Tuning a minibinder against a bacterial HPt domain-containing protein

The target is a bacterial HPt domain-containing protein: MTIKECYEAMGADYQNVLNRFPNEAFIKKFVLKFLDDNSYANLKEAIAAGNVEEAFRAAHTLKGVCLNLGFDNLYKASSAITEIFRAGELAGAEEAFEEVEKQYNITVNAIKAM

The starting binder, our first template, is: RPPPSEAEIQRLVSQLVAFARKVNAEERIPTDEAGLARFRRVLLDRFRRDADAPYGMRALHALV

Predicted structure:
């Protein structure tokens, strides 16, 4: 699966990504770095531990990572849950986390199929 | 946690440009100097306007 097909599979705008980076080789190397990112795992662990401060930090980090990579759907999901945690609300985040998990799995599966 | 300083923004952008040169060399892609200058300007503008961008870039195991 090409890098273009990878972005299409995750529901993102590959042309917009191409406009921001020097070439496809750069984009492929950069996207592969996401597989080493720990912010999703940290988010999941923080929620399980009931630690809203760590959950906020992890969600905010994931949002910023997705912003840089152009992962539009995971960016939207992580942005939404970041705002819930910013308000200090762990208990209200369950549906938002389900969306983060869904988009994370879609995104990671697309990258791995490359 | 404090927002990135201008010095940190410059460093992150320079590291990304350096990574782009490294990738070009590894893939035997001739470096387009005008293209990299444009990439640097786009990155600086973006990192100065949106603190989430350089913040997230730190987390990407920063640039390599």
């Amino acid at each position: 699966m090409t890098i273009k097909e990878c972005y299409e599979a995750m529901g993102a705008d590959y042309q917009n990504v191409l406009n921001r980076f020097p070439n496809e080789a750069f984009i492929k190397k950069f996207v592969l770095k996401f597989l080493d990112d720990n912010s999703y795992a940290n988010l999941k662990e923080a929620i399980a531990a009931g630690n809203v401060e760590e959950a906020f930090r992890a969600a905010h980090t994931l949002k910023g990572v997705c912003l840089n990579l152009g992962f539009d759907n995971l960016y939207k999901a992580s942005s939404a849950i970041t705002e819930i945690f910013r308000a200090g609300e762990l208990a209200g985040a369950e549906e938002a986390f389900e969306e983060v998990e869904k988009q994370y799995n879609i995104t990671v599966n697309a990258i791995k199929a490359m | 946690r404090p927002p990135p300083s201008e010095a940190e923004i410059q460093r992150l952008v320079s590291q990304l440009v350096a990574f782009a040169r490294k990738v070009n060399a590894e893939e035997r892609i001739p470096t387009d100097e005008a293209g990299l200058a444009r990439f640097r300007r786009v990155l600086l503008d973006r990192f100065r306007r949106d603190a989430d961008a350089p913040y997230g870039m730190r987390a990407l195991h920063a640039l390599v």

Every structure and binding change here is a computer prediction, not a laboratory observation.

The first variant combines Met57→Glu and Leu60→Tyr in the binder's third helix, where Met57 rests against target Phe30 and Asn68, and Leu60 against target Phe30, Val65 and Leu69. Does the pair strengthen the binder's hold? No, predicted binding is far weaker, and the template stays. No reliable bound arrangement emerges. A charge and a bulky ring probably suit this greasy patch poorly, though either could be responsible.

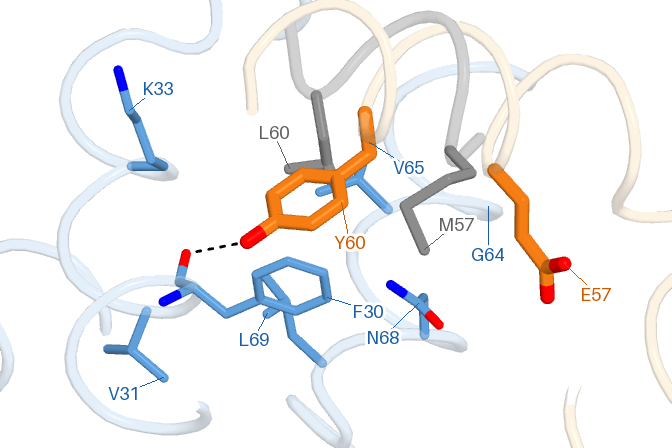
Met57→Glu and Leu60→Tyr, with old side chains in gray, new ones in orange, and target residues including Phe30, Val65, Asn68 and Leu69 in blue. In every panel, a dashed line is a polar contact in that particular model; the text follows the consensus of the predictions, so the two can differ.

Binder Ala20, in the first helix, touches target Phe26, while binder Leu60 covers that greasy patch. Does Ala20→Ile with Leu60→Ser weaken binding? Yes, severely, by the prediction. Again the binder cannot be placed with confidence. Serine may leave the patch uncovered, and isoleucine may crowd the target's ring.

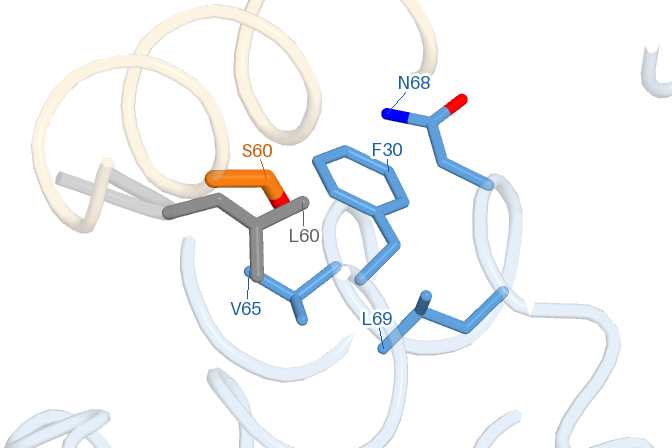
Leu60→Ser beside target Phe30, Val65, Asn68 and Leu69.

Binder Gly56, in the third helix, just grazes target Gly64, Val65 and Asn68. If the budget covers only improvements, does Gly56→Leu qualify? It doesn't; computed binding drops sharply. Leucine reaches target Gly64 and Leu67, but binder Ala53 loses its backbone hydrogen bond to target Asn68, and binder Leu60 leaves target Val65. The added side chain likely wedges the surfaces apart.

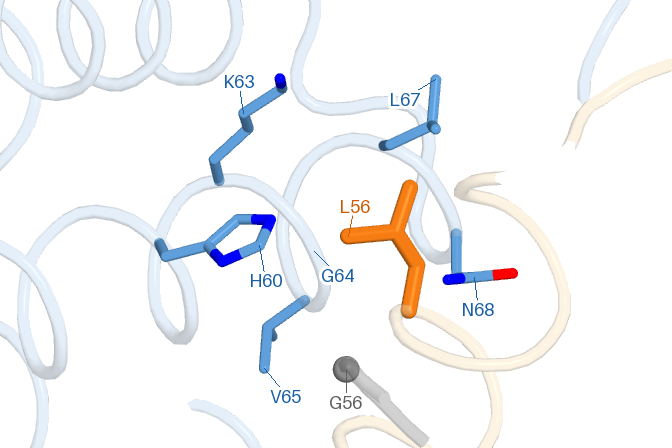
Gly56→Leu among target Gly64, Val65, Leu67 and Asn68.

In the binder's second helix, Arg46 hydrogen-bonds to the backbone of target Leu67 but sits near another positive charge, target Arg20. Does Arg46→Phe tighten the hold? Yes, predicted binding is far stronger, and this variant becomes the template. The ring lies against target Arg20, Leu67 and Asn68, and binder Met57 gains target Phe21. Trading repulsion for packing apparently outweighs losing both the hydrogen bond and a salt bridge from binder Glu27 to target Lys29.

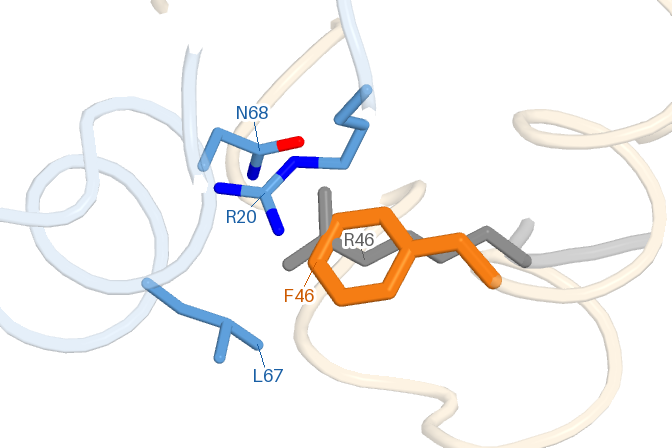
Arg46→Phe with target Arg20, Leu67 and Asn68.

Binder Phe19 meets target Phe26 and Phe30, while binder Phe39 nestles among target Arg20, Phe21, Pro22 and Phe26. Does Phe19→Met with Phe39→Tyr weaken binding? Yes, the modelled loss is large. Both replacements keep those partners, but binder Leu16 leaves target Phe30 and binder Glu26 loses its salt bridge to target Lys29. Burying tyrosine's hydroxyl may be costly, although the two mutations cannot be separated.

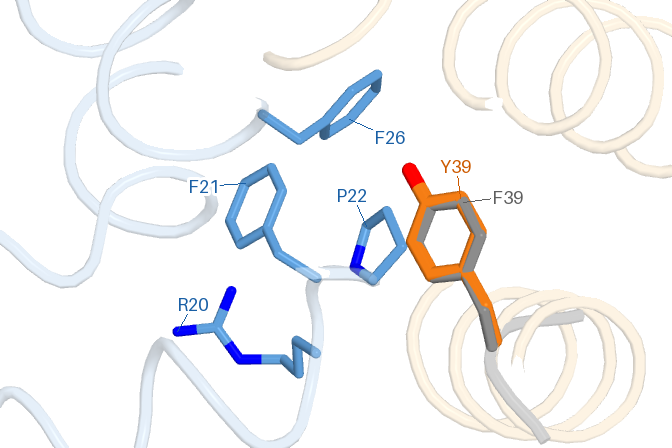
Phe39→Tyr among target Arg20, Phe21, Pro22 and Phe26.

Binder Leu43 leans on target Arg20, one helical turn from binder Phe46, which spans target Arg20, Leu67 and Asn68. Does Leu43→Gln with Phe46→Leu qualify as an upgrade? It doesn't; predicted binding is about flat. Both new side chains only skim the target. Gains elsewhere may compensate, including a hydrogen bond from binder Arg1 to target His60 and the restored bridge from binder Glu27 to target Lys29.

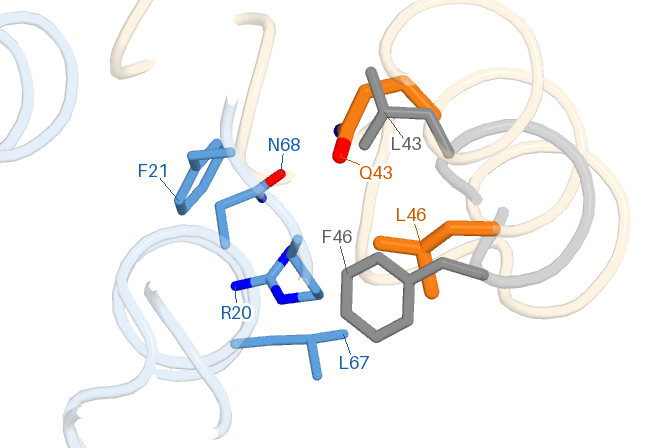
Leu43→Gln and Phe46→Leu near target Arg20, Phe21, Leu67 and Asn68.

Now Phe46→Leu comes with Ala62→Arg, replacing the same ring and a third-helix alanine that has no lasting target contact. Does this combination strengthen binding? No, it is predicted to be much weaker. Leucine only brushes target Arg20 and Asn68, and arginine finds no steady partner. Lost ring packing is a plausible cause, this time with no new contacts to offset it.

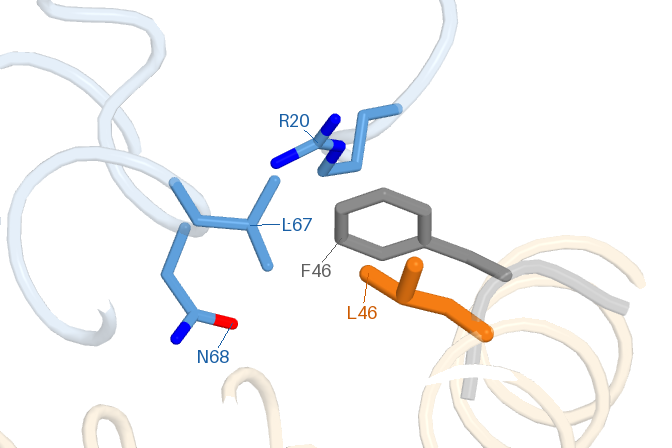
Phe46→Leu beside target Arg20, Leu67 and Asn68.

Binder Ala20 sets its lone methyl group against target Phe26. Does Ala20→Val weaken binding? Yes, computed binding falls steeply. Valine keeps that contact and adds target Pro22, so the contacts alone don't explain the loss. Its branched side chain may fit badly in a tight space, and it favors a helix less than alanine does.

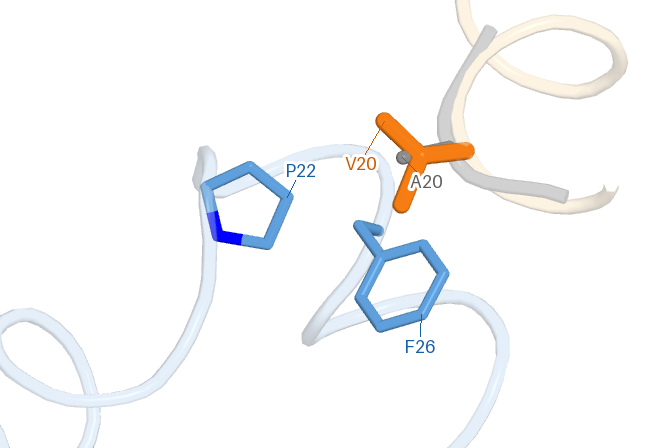
Ala20→Val with target Pro22 and Phe26.

Binder Leu43 touches target Arg20, and binder Gly56 lies lightly over target Gly64, Val65 and Asn68. If only improvements are worth making, does Leu43→Lys with Gly56→Asn make the cut? It doesn't; predicted binding goes far down. Lysine hydrogen-bonds to target Asn68, while asparagine makes only glancing contacts. The pair may bring back both suspected problems: positive charge near target Arg20 and bulk at binder position 56.

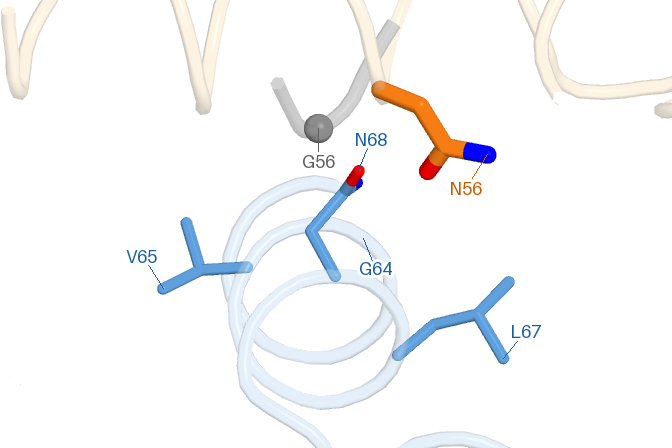
Gly56→Asn near target Gly64, Val65, Leu67 and Asn68.

In the binder's third helix, Pro54 has no steady partner and Ala59 hardly reaches target Thr61 and Val65. Does Pro54→Tyr with Ala59→Lys strengthen the hold? Yes, modelled binding improves, and both mutations join the template. Lysine forms a salt bridge with target Asp37, hydrogen-bonds to target Asn38 and lies along target Thr61. Tyrosine makes no lasting contact, so lysine's reach and complementary charge are the likelier explanation, though neither mutation is tested alone.

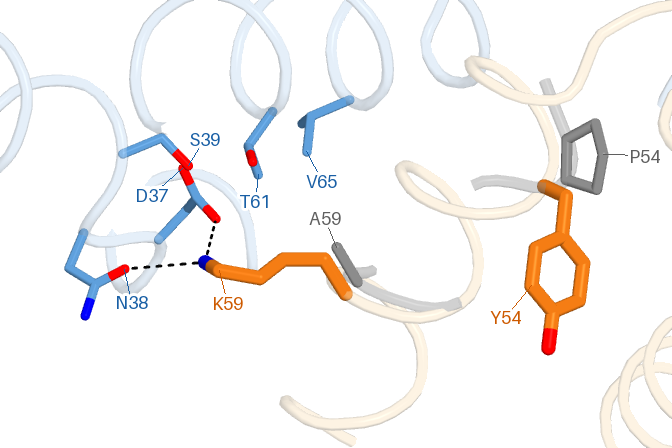
Pro54→Tyr and Ala59→Lys with target Asp37, Asn38, Ser39 and Thr61.

Binder Ala20 still rests on target Phe26 in this template. Does Ala20→Trp weaken binding? Yes, it is predicted to. Tryptophan touches target Pro22 as well as Phe26, just as valine does. Two differently shaped side chains both add contact and both lose ground, which suggests that this spot has room only for something small.

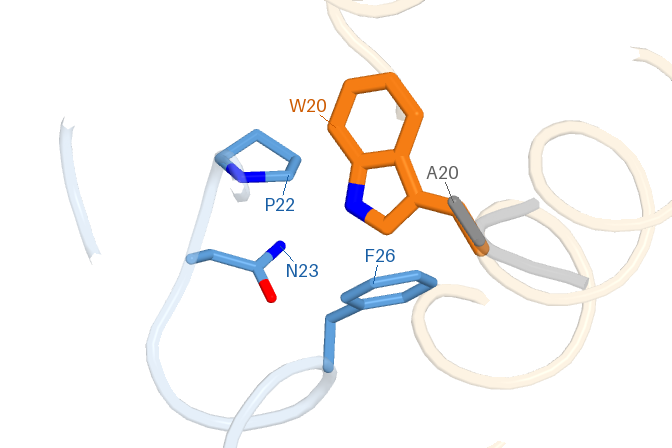
Ala20→Trp beside target Pro22, Asn23 and Phe26.

Binder Phe19 now contacts target Phe26, Lys29 and Phe30, while binder Leu43 only grazes target Arg20. Does Phe19→His with Leu43→Ile earn a place among the improvements? It doesn't; computed binding hardly moves. Histidine keeps both target rings but not Lys29, and isoleucine settles against target Arg20. Phenylalanine therefore seems dispensable at binder position 19, at least in this pairing.

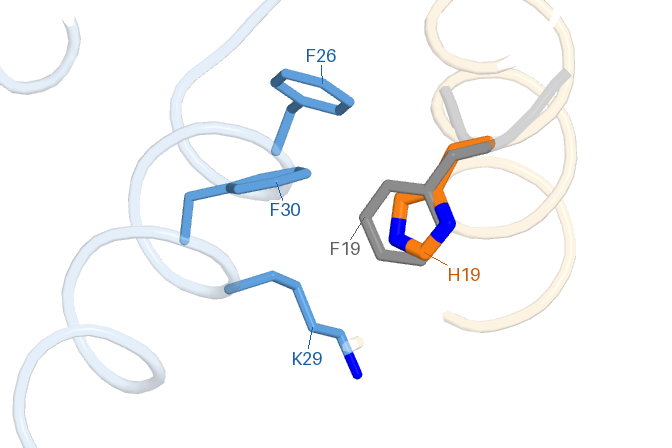
Phe19→His with target Phe26, Lys29 and Phe30.

Binder Gly56 skims target Gly64, Val65 and Asn68, and the binder's terminal Val64 sits against target Phe30 and Lys33. Does Gly56→Ala with Val64→Ala strengthen binding? No, predicted binding gets weaker. Binder Ala56 presses on target Gly64 and Val65, binder Ala64 gives up valine's contacts, and binder Asp52 loses its salt bridge to target Lys63. Even a methyl may be too much at position 56, though the trimmed end could matter too.

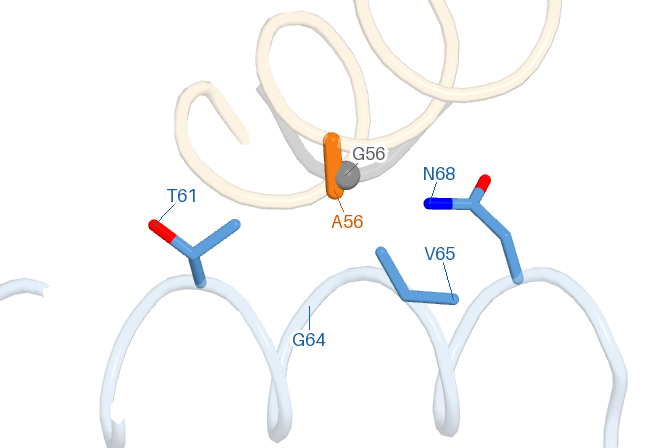
Gly56→Ala among target Thr61, Gly64, Val65 and Asn68.

Binder Leu16 touches target Phe30 from the first helix, and binder Ala53 makes a backbone hydrogen bond to target Asn68. Does Leu16→Glu with Ala53→Asn weaken binding? Yes, by a wide computed margin. The backbone bond survives, but glutamate scarcely meets the target's rings, and binder Phe46 loses target Leu67. A charge beside an aromatic patch is a likely liability, although asparagine may share the blame.

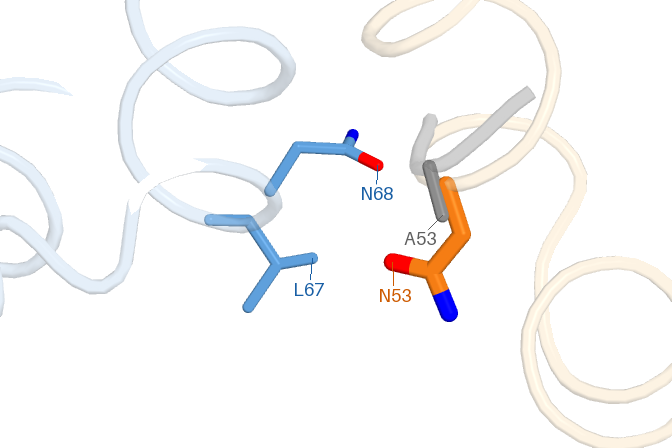
Ala53→Asn near target Leu67 and Asn68.

Binder Phe46 continues to cover target Arg20, Leu67 and Asn68. With a budget for gains only, does Phe46→Leu on its own qualify? It doesn't; predicted binding goes down. Leucine retains just a light touch on target Asn68. Since both residues are uncharged, this suggests that the broad ring contributes packing of its own, beyond relieving the original arginine's repulsion.

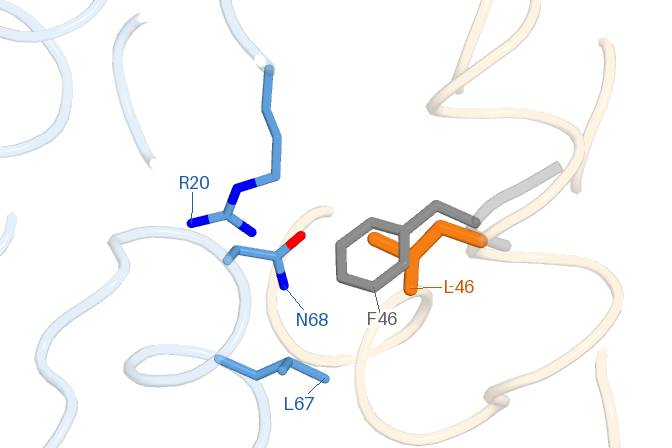
Phe46→Leu with target Arg20, Leu67 and Asn68.

Binder Phe19 lies against target Phe26, Lys29 and Phe30, and binder Leu43 makes little contact with target Arg20. Does Phe19→Val with Leu43→Met strengthen the hold? Yes, modelled binding rises, and the template takes both mutations. Valine keeps the two target rings, while methionine fits against target Arg20 and Phe21. Its longer, flexible chain may reach surface that leucine misses, but the gain belongs to the pair.

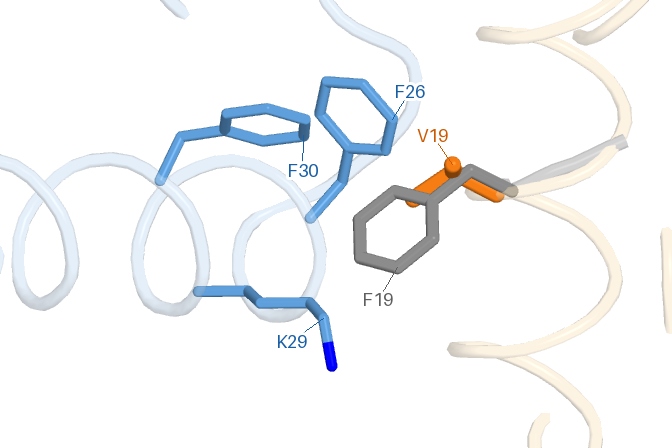
Phe19→Val beside target Phe26, Lys29 and Phe30.

Binder Val19 meets target Phe26 and Phe30, and binder Val42, in the second helix, rests on target Arg20. Does Val19→His with Val42→Leu weaken binding? Yes, the prediction is weaker. Histidine keeps both rings, but leucine only brushes target Asn19 and Arg20. Binder Met43 also loses target Phe21, and binder Phe46 loses target Arg20. Disturbed second-helix packing seems the likelier cause, since histidine is tolerated in an earlier pairing.

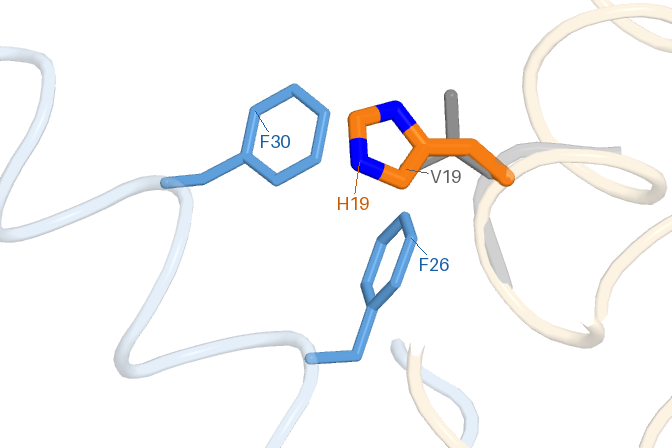
Val19→His with target Phe26 and Phe30.

Binder Asp52 touches and hydrogen-bonds to target His60 and forms a salt bridge with target Lys63, while binder His61 grazes target Phe30. Does Asp52→Asn with His61→Tyr count as a gain worth paying for? It doesn't; expected binding is about level. Asparagine loses the bridge but stays against target His60, bonding to its backbone, and tyrosine remains peripheral. New packing elsewhere, such as binder Leu16 on target Phe30, may offset the lost charge pair.

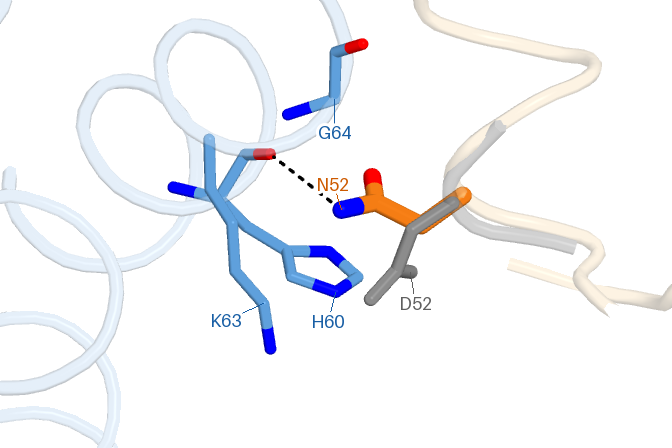
Asp52→Asn near target His60, Lys63 and Gly64.

Binder Arg1, in the opening loop, lightly touches target His60 and Thr61, and binder Asn24 hydrogen-bonds to target Asn23. Does Arg1→Leu with Asn24→His strengthen binding? No, predicted binding weakens. Leucine has no steady partner, while histidine preserves the hydrogen bond. These small contact changes don't clearly explain the loss.

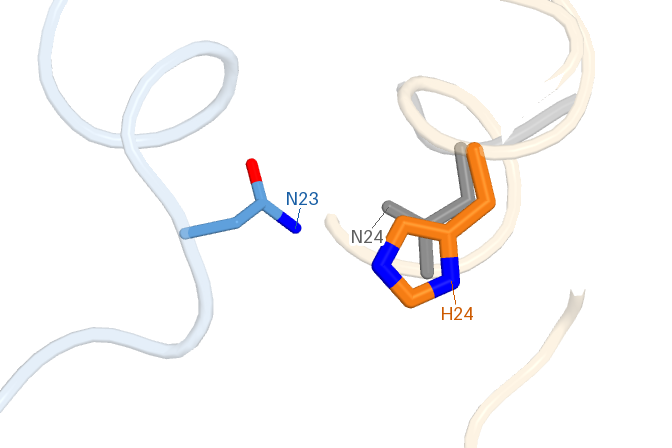
Asn24→His beside target Asn23.

The best design carries Phe19→Val, Leu43→Met, Arg46→Phe, Pro54→Tyr and Ala59→Lys. It has a confidently modelled interface and is predicted to bind far better than the starting binder.

Its sequence is: RPPPSEAEIQRLVSQLVAVARKVNAEERIPTDEAGLARFRRVMLDFFRRDADAYYGMRKLHALV

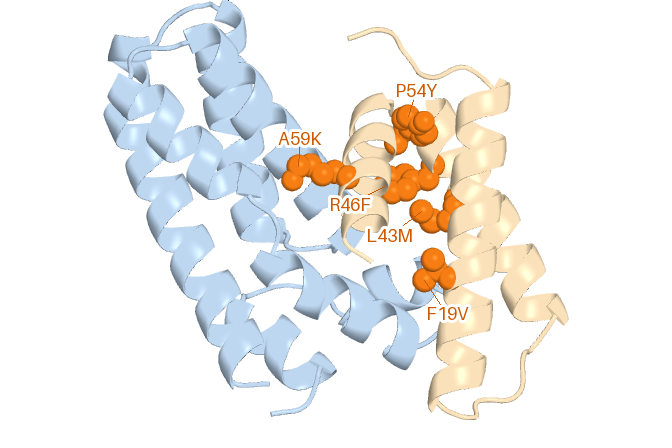
The whole final complex, with the target in pale blue, the binder in pale orange and side chains that differ from the start as orange spheres.

Against this target, the predictions favor a hydrophobic center. Binder Val19, Ala20 and Phe39 gather around target Phe26, while binder Met57, Leu60 and Val64 cover target Phe30, with the leucine also reaching target Val65 and Leu69. Around target Arg20 they favor uncharged packing from binder Val42, Met43 and especially the ring of Phe46, the one gain traced to a single mutation.

At the edges, the favored design uses polar partners: binder Lys59 for target Asp37 and Asn38, binder Asn24 for target Asn23, and a hydrogen-bonding side chain at binder position 52 for target His60. The close approaches do best with small residues, alanine at binder position 20 and glycine at 56. The predictions argue against enlarging either one or placing positive charge near target Arg20. Less directly, because those mutations come in pairs, they also argue against charged or polar replacements at binder positions 16, 39, 57 and 60.